Shaping an antibody against an IrrE N-terminal-like domain

A tryptophan set in a helix was the most distinctive residue of this site, a broad ring among leucines, glutamates and glutamines. It belonged to the target, an IrrE N-terminal-like domain-containing protein from Pseudomonadota, and the binder was an antibody Fv.

The target sequence: MTVKRIEMALHVQQLCAENGIMVTYQSLNDRVPRYYAQPASKLICIRPTKNTGYYVSALHELGHILGNRQSPTFSTLTRELHAWIWAKKNALVWTDTAERIMRSAMDSYGWQQRQKDIWERVTS

The starting antibody: VH: EVQLVESGGGLVQPGRSLKLSCLASGSTFGKYFMKWIRQAPGKGLEWVASISYEEDLTYYADTVKGRFTISRDNARNTLYLQMTSLRSEDTALYYCAAIKLINFIPVGDFWGPGTVVTVSS VL: EIVLTQSPTTMAASPGEKVTLNCLASSSVNSITWYQQKSGASPKLWIYGTSNLFSGVPNRFSGSGSGTSYSLAISSMEAEDVATYYCLHSFLYLRLTFGAGTKLELK

Folding the sequences together gives this model.
């Protein structure tokens, strides 16, 4: 299934509007913070949705607000895994690029075989 | 506010073509997502086709894909549905509908009264 | 490929009764929209984004749900609420999937 860049941008905007989520856009000058979510404030910081990478990164931040196991009482690894699970389940398309971005992020959080098994079982 | 009026319905034989029109009157036409929704006698609502304004995105229900074409003429405030290879299951009241969104929040919902298409031998 | 199953198909309620109409999605969705259609009339947008009442909708109406299970509720039935209610899943209000509707009648 081919998904146009504009459809990805509109999808992010619709999800934010329908769920009362405020959006702050990261500056193109590398001096601002990376992608983040503030679930209590219903706020995300993302880049403009100009490509599939920015699209899936935006969905991941939305997963911190709309996804399961996002309470601060869960570990960072648990919250990140389930934010990515939410992103995959809600993406218009999940490409090899999206999978690579997710795995790079989870690698940086030190995910182990148990989390990889959960990912494969829940998103297959 | 916008008012929508459909036209072009009628009785036709299977395999024939019809072109439906929907004239919008009122304020600006250009910010509405437009769609055709149909309702067979005694049945529920069925989405047929949709068109965005500035991005020229069109979408079709699987039941009509390849047979129907949605288009719009913003200068004339008119939405069209070109129907070909009509079948008896296309028999329905066809509604023209518009939704006005501000930051993807609905602020206007507008429907015409519909135009009847009957496909029968 | 989302299928919306509305239940019950028909429901009758007396004035003042609480009414709940259900919409079950075949797979998880992020929101459900509701339309009201009175006999002989065009449909009207009623609830969007699962729980937000559209302009002019009485406060006795509410929407709720998440995942696959959604509902529209009327806290106190009134005669003017007699209608068929459709749940709808949409992508950008450009791709739409309707449920079959629940016909609400006065008992």
């Amino acid at each position: 299934m081919t998904v146009k860049r504009i459809e990805m941008a509109l999808h992010v905007q619709q999800l934010c509007a329908e769920n009362g989520i405020m959006v702050t856009y990261q500056s193109l000058n590398d001096r601002v913070p990376r992608y983040y979510a503030q679930p209590a404030s219903k706020l995300i910081c993302i880049r403009p949705t100009k490509n599939t990478g920015y699209y899936v990164s935006a969905l991941h931040e939305l997963g911190h607000i709309l996804g399961n196991r996002q309470s601060p009482t869960f570990s960072t690894l648990t919250r990140e895994l389930h934010a990515w699970i939410w992103a995959k389940k809600n993406a218009l398309v999940w490409t090899d690029t999206a999978e690579r971005i997710m795995r790079s992020a989870m690698d940086s959080y030190g995910w182990q075989q148990r989390q990889k098994d959960i990912w494969e079982r829940v998103t297959s | 506010e916008v008012q929508l009026v459909e036209s072009g319905g009628g009785l036709v034989q299977p395999g024939r073509s019809l072109k439906l029109s929907c004239l919008a009157s009122g304020s600006t036409f250009g910010k509405y997502f437009m769609k055709w929704i149909r309702q067979a006698p005694g049945k529920g609502l069925e989405w047929v086709a949709s068109i965005s304004y500035e991005e020229d995105l069109t979408y079709y229900a699987d039941t009509v894909k390849g047979r129907f074409t949605i288009s719009r003429d913003n200068a004339r405030n008119t939405l069209y549905l070109q129907m070909t290879s009509l079948r008896s299951e296309d028999t329905a009241l066809y509604y023209c509908a518009a939704i006005k969104l501000i930051n993807f929040i609905p602020v206007g919902d507008f429907w015409g009264p519909g135009t009847v298409v009957t496909v029968s031998s | 490929e989302i299928v919306l199953t509305q239940s019950p198909t028909t429901m009758a309620a007396s004035p003042g009764e609480k009414v709940t109409l259900n919409c079950l999605a075949s797979s998880s969705v992020n929101s459900i929209t509701w339309y009201q259609q009175k006999s002989g009339a065009s449909p009207k947008l009623w609830i969007y984004g699962t729980s937000n009442l559209f302009s002019g909708v009485p406060n006795r109406f509410s929407g709720s749900g998440s995942g696959t299970s959604y509902s529209l509720a009327i806290s106190s039935m009134e005669a003017e609420d007699v209608a068929t209610y459709y749940c709808l899943h949409s992508f950008l209000y450009l791709r739409l999937t309707f449920g079959a509707g629940t016909k609400l009648e006065l008992k």

Every structure and outcome here was computed, and none was measured in an assay. HC and LC mark the antibody's heavy and light chains, numbered sequentially along each sequence shown. Each design was built on the current lead and compared with it. The first lead was the starting antibody, which had no dependable modelled position on the target.

Design 1. We begin in CDR-L3, with R to T at position 95 of the LC. With the antibody's placement uncertain, the arginine had no known partner. Predicted affinity was lower, and the mutation was dropped. The threonine had no reliable contacts either, so the structures could not say why trading a long, positive side chain for a short, polar one was unfavorable.

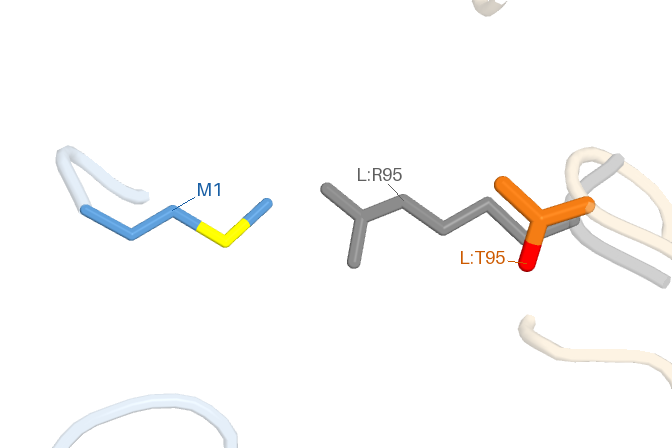
R to T at LC position 95 near target M1, with the old side chain gray, the new one orange and the target's residues blue. The close-ups each come from a single predicted structure, whose polar contacts are dashed; the discussion ignores those that don't recur across predictions.

Design 2. Three LC mutations came together: N to D at position 30 in CDR-L1, and Y to W at position 93 and R to G at position 95 in CDR-L3. None of the old residues had an assignable contact. The predicted effect was negative, and the start remained the current lead. The placement was still unresolved. The set added a negative charge, enlarged a ring and removed a positive side chain, and their effects could not be separated.

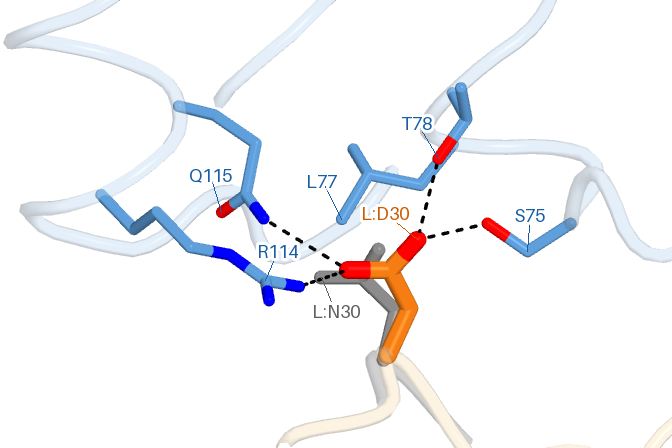
N to D at LC position 30, with the old binder laid onto the new pose and target S75, L77, T78, R114 and Q115 drawn.

Design 3. In CDR-L2, the mutation was G to E at position 49 of the LC, where the glycine had no established partner. This gave lower predicted affinity and was set aside. No trustworthy binding mode emerged. Glycine takes little room and permits unusual backbone angles, and a glutamate may have compromised either property.

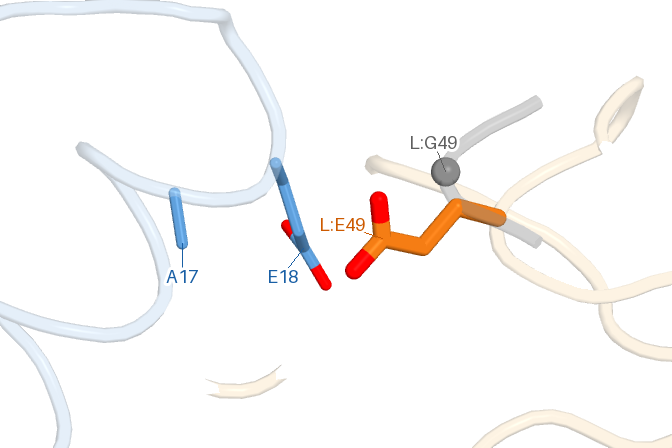
G to E at LC position 49, shown with target A17 and E18.

Design 4. Back in CDR-L3 came F to N at position 91 of the LC. What the phenylalanine touched was likewise unknown. The predicted effect was negative, so it stayed. The asparagine could not be placed against the target with any confidence. Perhaps this position needed a hydrophobic side chain, though no contacts were available to support that.

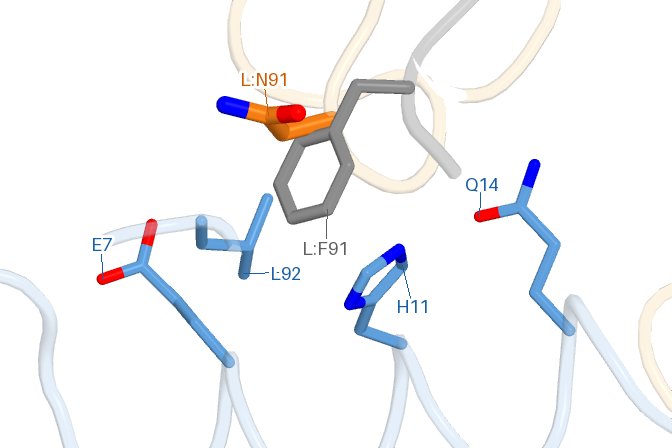
F to N at LC position 91, shown with target E7, H11, Q14 and L92.

Design 5. Next door was L to G at position 92 of the LC, another residue without a defined contact. Predicted affinity came out lower, and the current lead was unchanged. The complex remained uncertain. Glycine offers no side chain for packing and loosens a loop, either of which could have mattered.

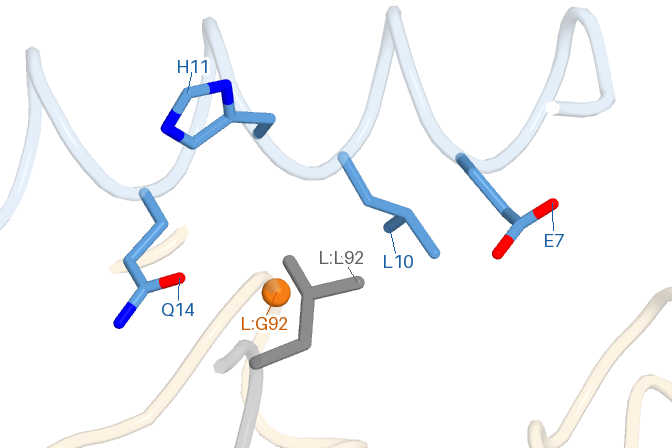
L to G at LC position 92, shown with target E7, L10, H11 and Q14.

Design 6. In CDR-L1, the mutation was S to Y at position 31 of the LC. The serine had no identifiable partner. Predicted affinity was far higher, and this design became the current lead. The antibody now took up a well-defined position, with the tyrosine hydrogen bonding to target Q14 and packing against both Q14 and E18. Those residues lie about a turn apart on one face of a helix. A tyrosine can lay its ring along such long side chains while also offering a polar group, and that reach, which serine lacks, probably anchored the interface.

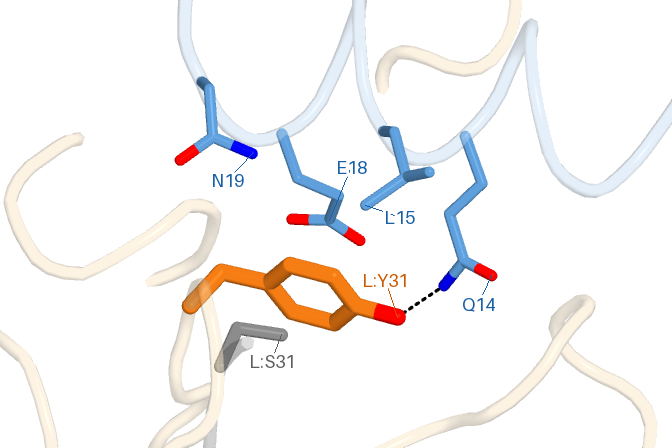
S to Y at LC position 31, shown with target Q14, L15, E18 and N19.

Design 7. This combined F to W at position 33 and L to H at position 57 of the HC with Y to H at position 31 of the LC. HC F33, in CDR-H1, had no persistent contact. HC L57, in CDR-H2, packed against target I6 and E7, while LC Y31 held target Q14 and E18. The predicted effect was strongly negative, and all three were discarded. The defined binding mode disappeared. Histidine is more polar than leucine and shorter than tyrosine, so packing may have suffered on both chains, but no single mutation could be blamed.

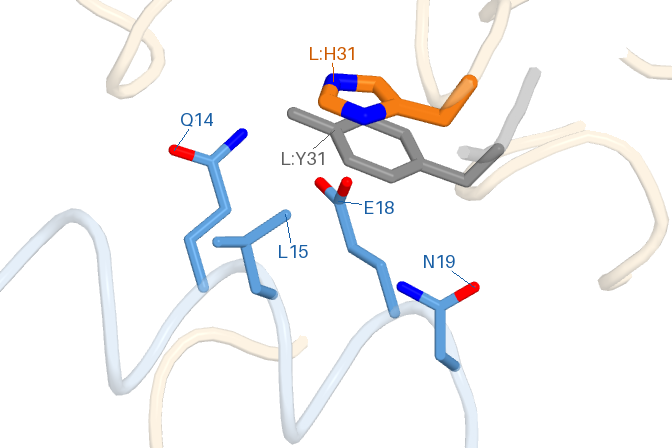
Y to H at LC position 31, shown with target Q14, L15, E18 and N19.

Design 8. Here the mutations were Y to H at position 59 of the HC, and G to I at position 49 and L to R at position 92 of the LC. HC Y59, in CDR-H2, hydrogen bonded to target E7, and LC G49 made a backbone hydrogen bond to target E18. LC L92 lay against target E7, L10 and H11, with a backbone hydrogen bond to Q14. Predicted affinity was much lower, and design 6 remained the current lead. The variant had no reliable placement. A shortened hydrogen-bonding side chain, bulk at a close backbone contact and a charge in a packed position were all plausible causes.

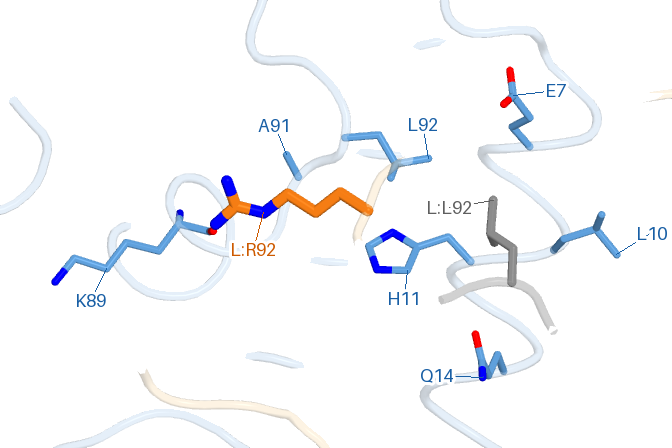
L to R at LC position 92, with the variant laid onto the earlier design's pose and target E7, L10, H11, Q14, K89, A91 and L92 drawn.

Design 9. In CDR-H3 came N to W at position 103 of the HC, where the asparagine only grazed target A17. The predicted effect was large and negative, and the mutation was left behind. The tryptophan also just brushed A17, so the much bigger side chain found no additional packing. The contacts did not explain a loss of this size.

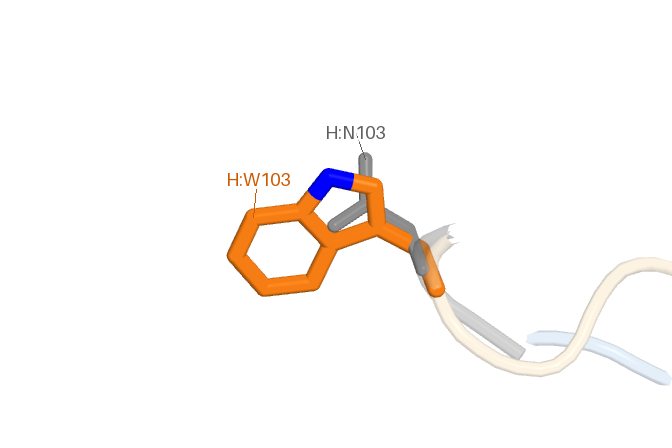
N to W at HC position 103, with no target residue close enough to be drawn.

Design 10. Two CDR-H2 mutations, E to D at position 54 and D to S at position 56 of the HC, came with I to M at position 32 of the LC, in CDR-L1. Only HC D56 had a steady contact, a backbone hydrogen bond to target K4. Predicted affinity was higher, and all three were carried forward in the new lead. HC S56 kept that bond, showing that it did not require an acidic side chain, while HC D54 and LC M32 made no lasting contact. Elsewhere, LC F91 gained packing against target E7, and LC L92 against target Q14. The set may have subtly reseated the loops, though no member could be credited alone.

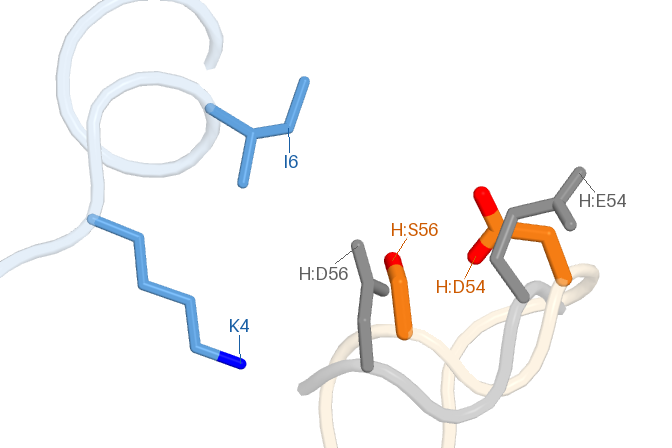
D to S at HC position 56 and E to D at HC position 54, shown with target K4 and I6.

Design 11. This joined Y to F at position 59 of the HC with N to I at position 30 and Y to E at position 93 of the LC. HC Y59 hydrogen bonded to target E7. LC N30 packed against target L15 and the tryptophan, W86, and hydrogen bonded to W86 and N90. LC Y93 had only a glancing contact with target E18. Predicted affinity was far lower, leaving design 10 as the current lead. The antibody lost its settled position. Phenylalanine and isoleucine cannot make side-chain hydrogen bonds, and the new glutamate may have been repelled by target E18. Any of these could have contributed.

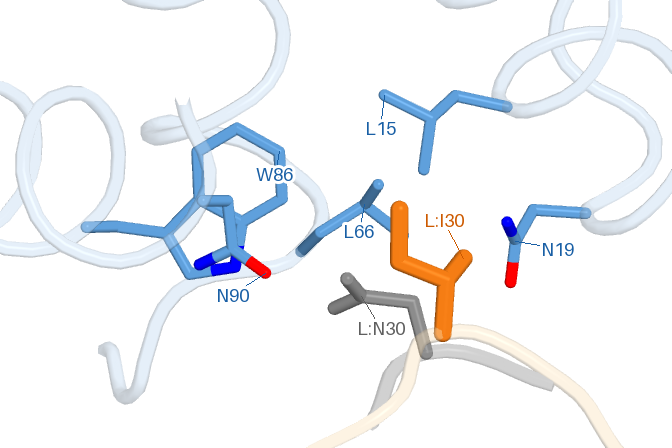
N to I at LC position 30, with the variant laid onto the earlier design's pose and target L15, N19, L66, W86 and N90 drawn.

Design 12. The mutation was F to L at position 91 of the LC, whose ring now rested against target E7 and H11. The predicted effect was positive, and this became the current lead. The leucine packed instead against the target's own L92, in a loop. HC F33 picked up target L10, HC L57 registered packing on target I6, and LC S90 gained a hydrogen bond to target Q14, while LC L92 lost its packing on Q14. A smaller hydrophobic side chain may have let the neighboring loops settle closer. That would also fit design 4, where asparagine was smaller but polar, although the background there was different.

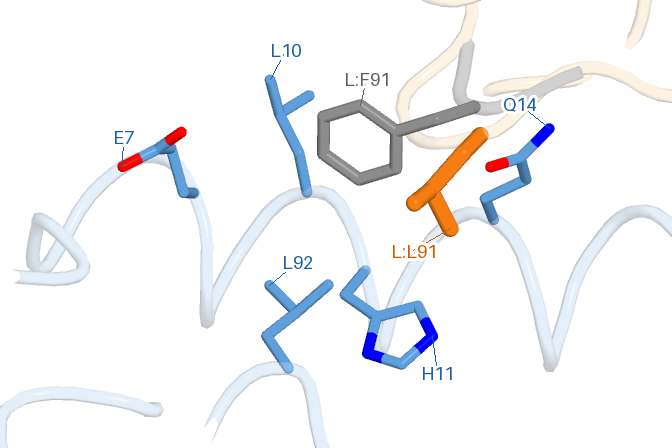
F to L at LC position 91, shown with target E7, L10, H11, Q14 and L92.

Design 13. We return to CDR-L2 for G to F at position 49 of the LC. The glycine's backbone hydrogen bonded to target E18. Predicted affinity dropped sharply, and the glycine was retained. No dependable binding mode survived. Glutamate had also been unfavorable here, as had the set containing isoleucine. The likeliest reading was that this close backbone approach left little room for a side chain, whether charged or hydrophobic.

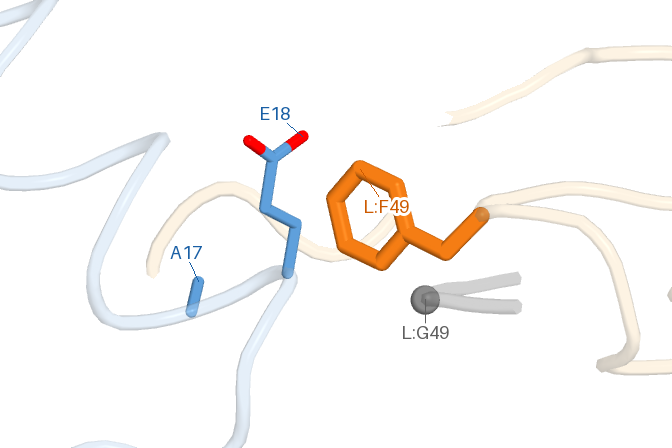
G to F at LC position 49, shown with target A17 and E18.

Design 14. This combined L to E at position 57 and F to L at position 104 of the HC with S to Q at position 90 of the LC. HC L57 packed against target I6 and E7, and HC F104, in CDR-H3, against target L10 and Q13. LC S90, in CDR-L3, hydrogen bonded to target Q14 through both backbone and side chain. The predicted effect was strongly negative, and none was kept. The placement became uncertain again. An acid beside target E7, a smaller cover for L10 and a longer side chain crowding Q14 could each have hurt, but they were not tested separately.

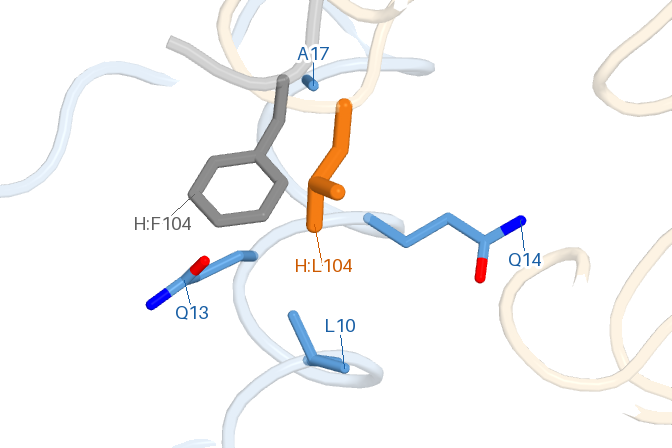
F to L at HC position 104, shown with target L10, Q13, Q14 and A17.

The best design overall was design 12, with far higher predicted affinity than the start and a confidently modelled interface. It carried HC D54 and S56, and LC Y31, M32 and L91.

Its sequence: VH: EVQLVESGGGLVQPGRSLKLSCLASGSTFGKYFMKWIRQAPGKGLEWVASISYDESLTYYADTVKGRFTISRDNARNTLYLQMTSLRSEDTALYYCAAIKLINFIPVGDFWGPGTVVTVSS VL: EIVLTQSPTTMAASPGEKVTLNCLASSSVNYMTWYQQKSGASPKLWIYGTSNLFSGVPNRFSGSGSGTSYSLAISSMEAEDVATYYCLHSLLYLRLTFGAGTKLELK

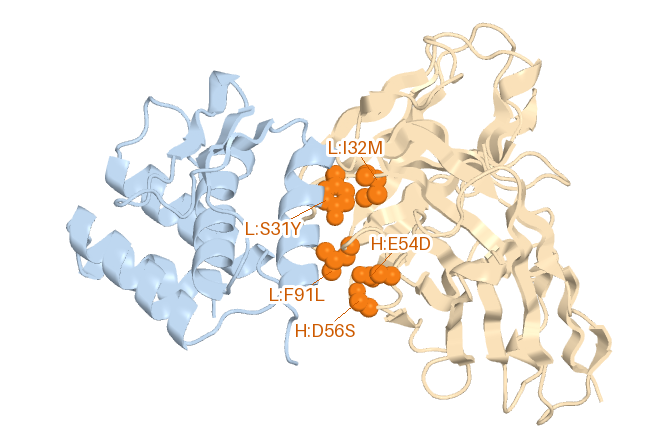
The whole final complex, with the target pale blue, the binder pale orange and the side chains that differ from the start as orange spheres.

So what did this target want? Above all, the predictions favored a binder that gathered around target Q14. A tyrosine at LC position 31, spanning Q14 and E18, gave the clearest single gain, and LC S90, L92 and Y93 also met Q14. Along the same helix, they favored hydrophobic cover: HC L57 on target I6 and E7, HC F33 and F104 on L10, and LC L92 on E7, L10 and H11. Leucine was preferred to phenylalanine at LC position 91, facing target L92.

Polar contacts completed the modelled interface, with HC Y59 bonding to target E7, LC N30 to W86 and N90, and the backbones of HC S56 and LC G49 to K4 and E18. The predictions argued against replacing the glycine at LC position 49, putting tryptophan at HC position 103, or stripping the hydrophobic side chains from LC positions 91 and 92. More tentatively, since those mutations came in groups, they favored keeping the hydrogen-bonding side chains and avoiding new acids beside target E7 and E18.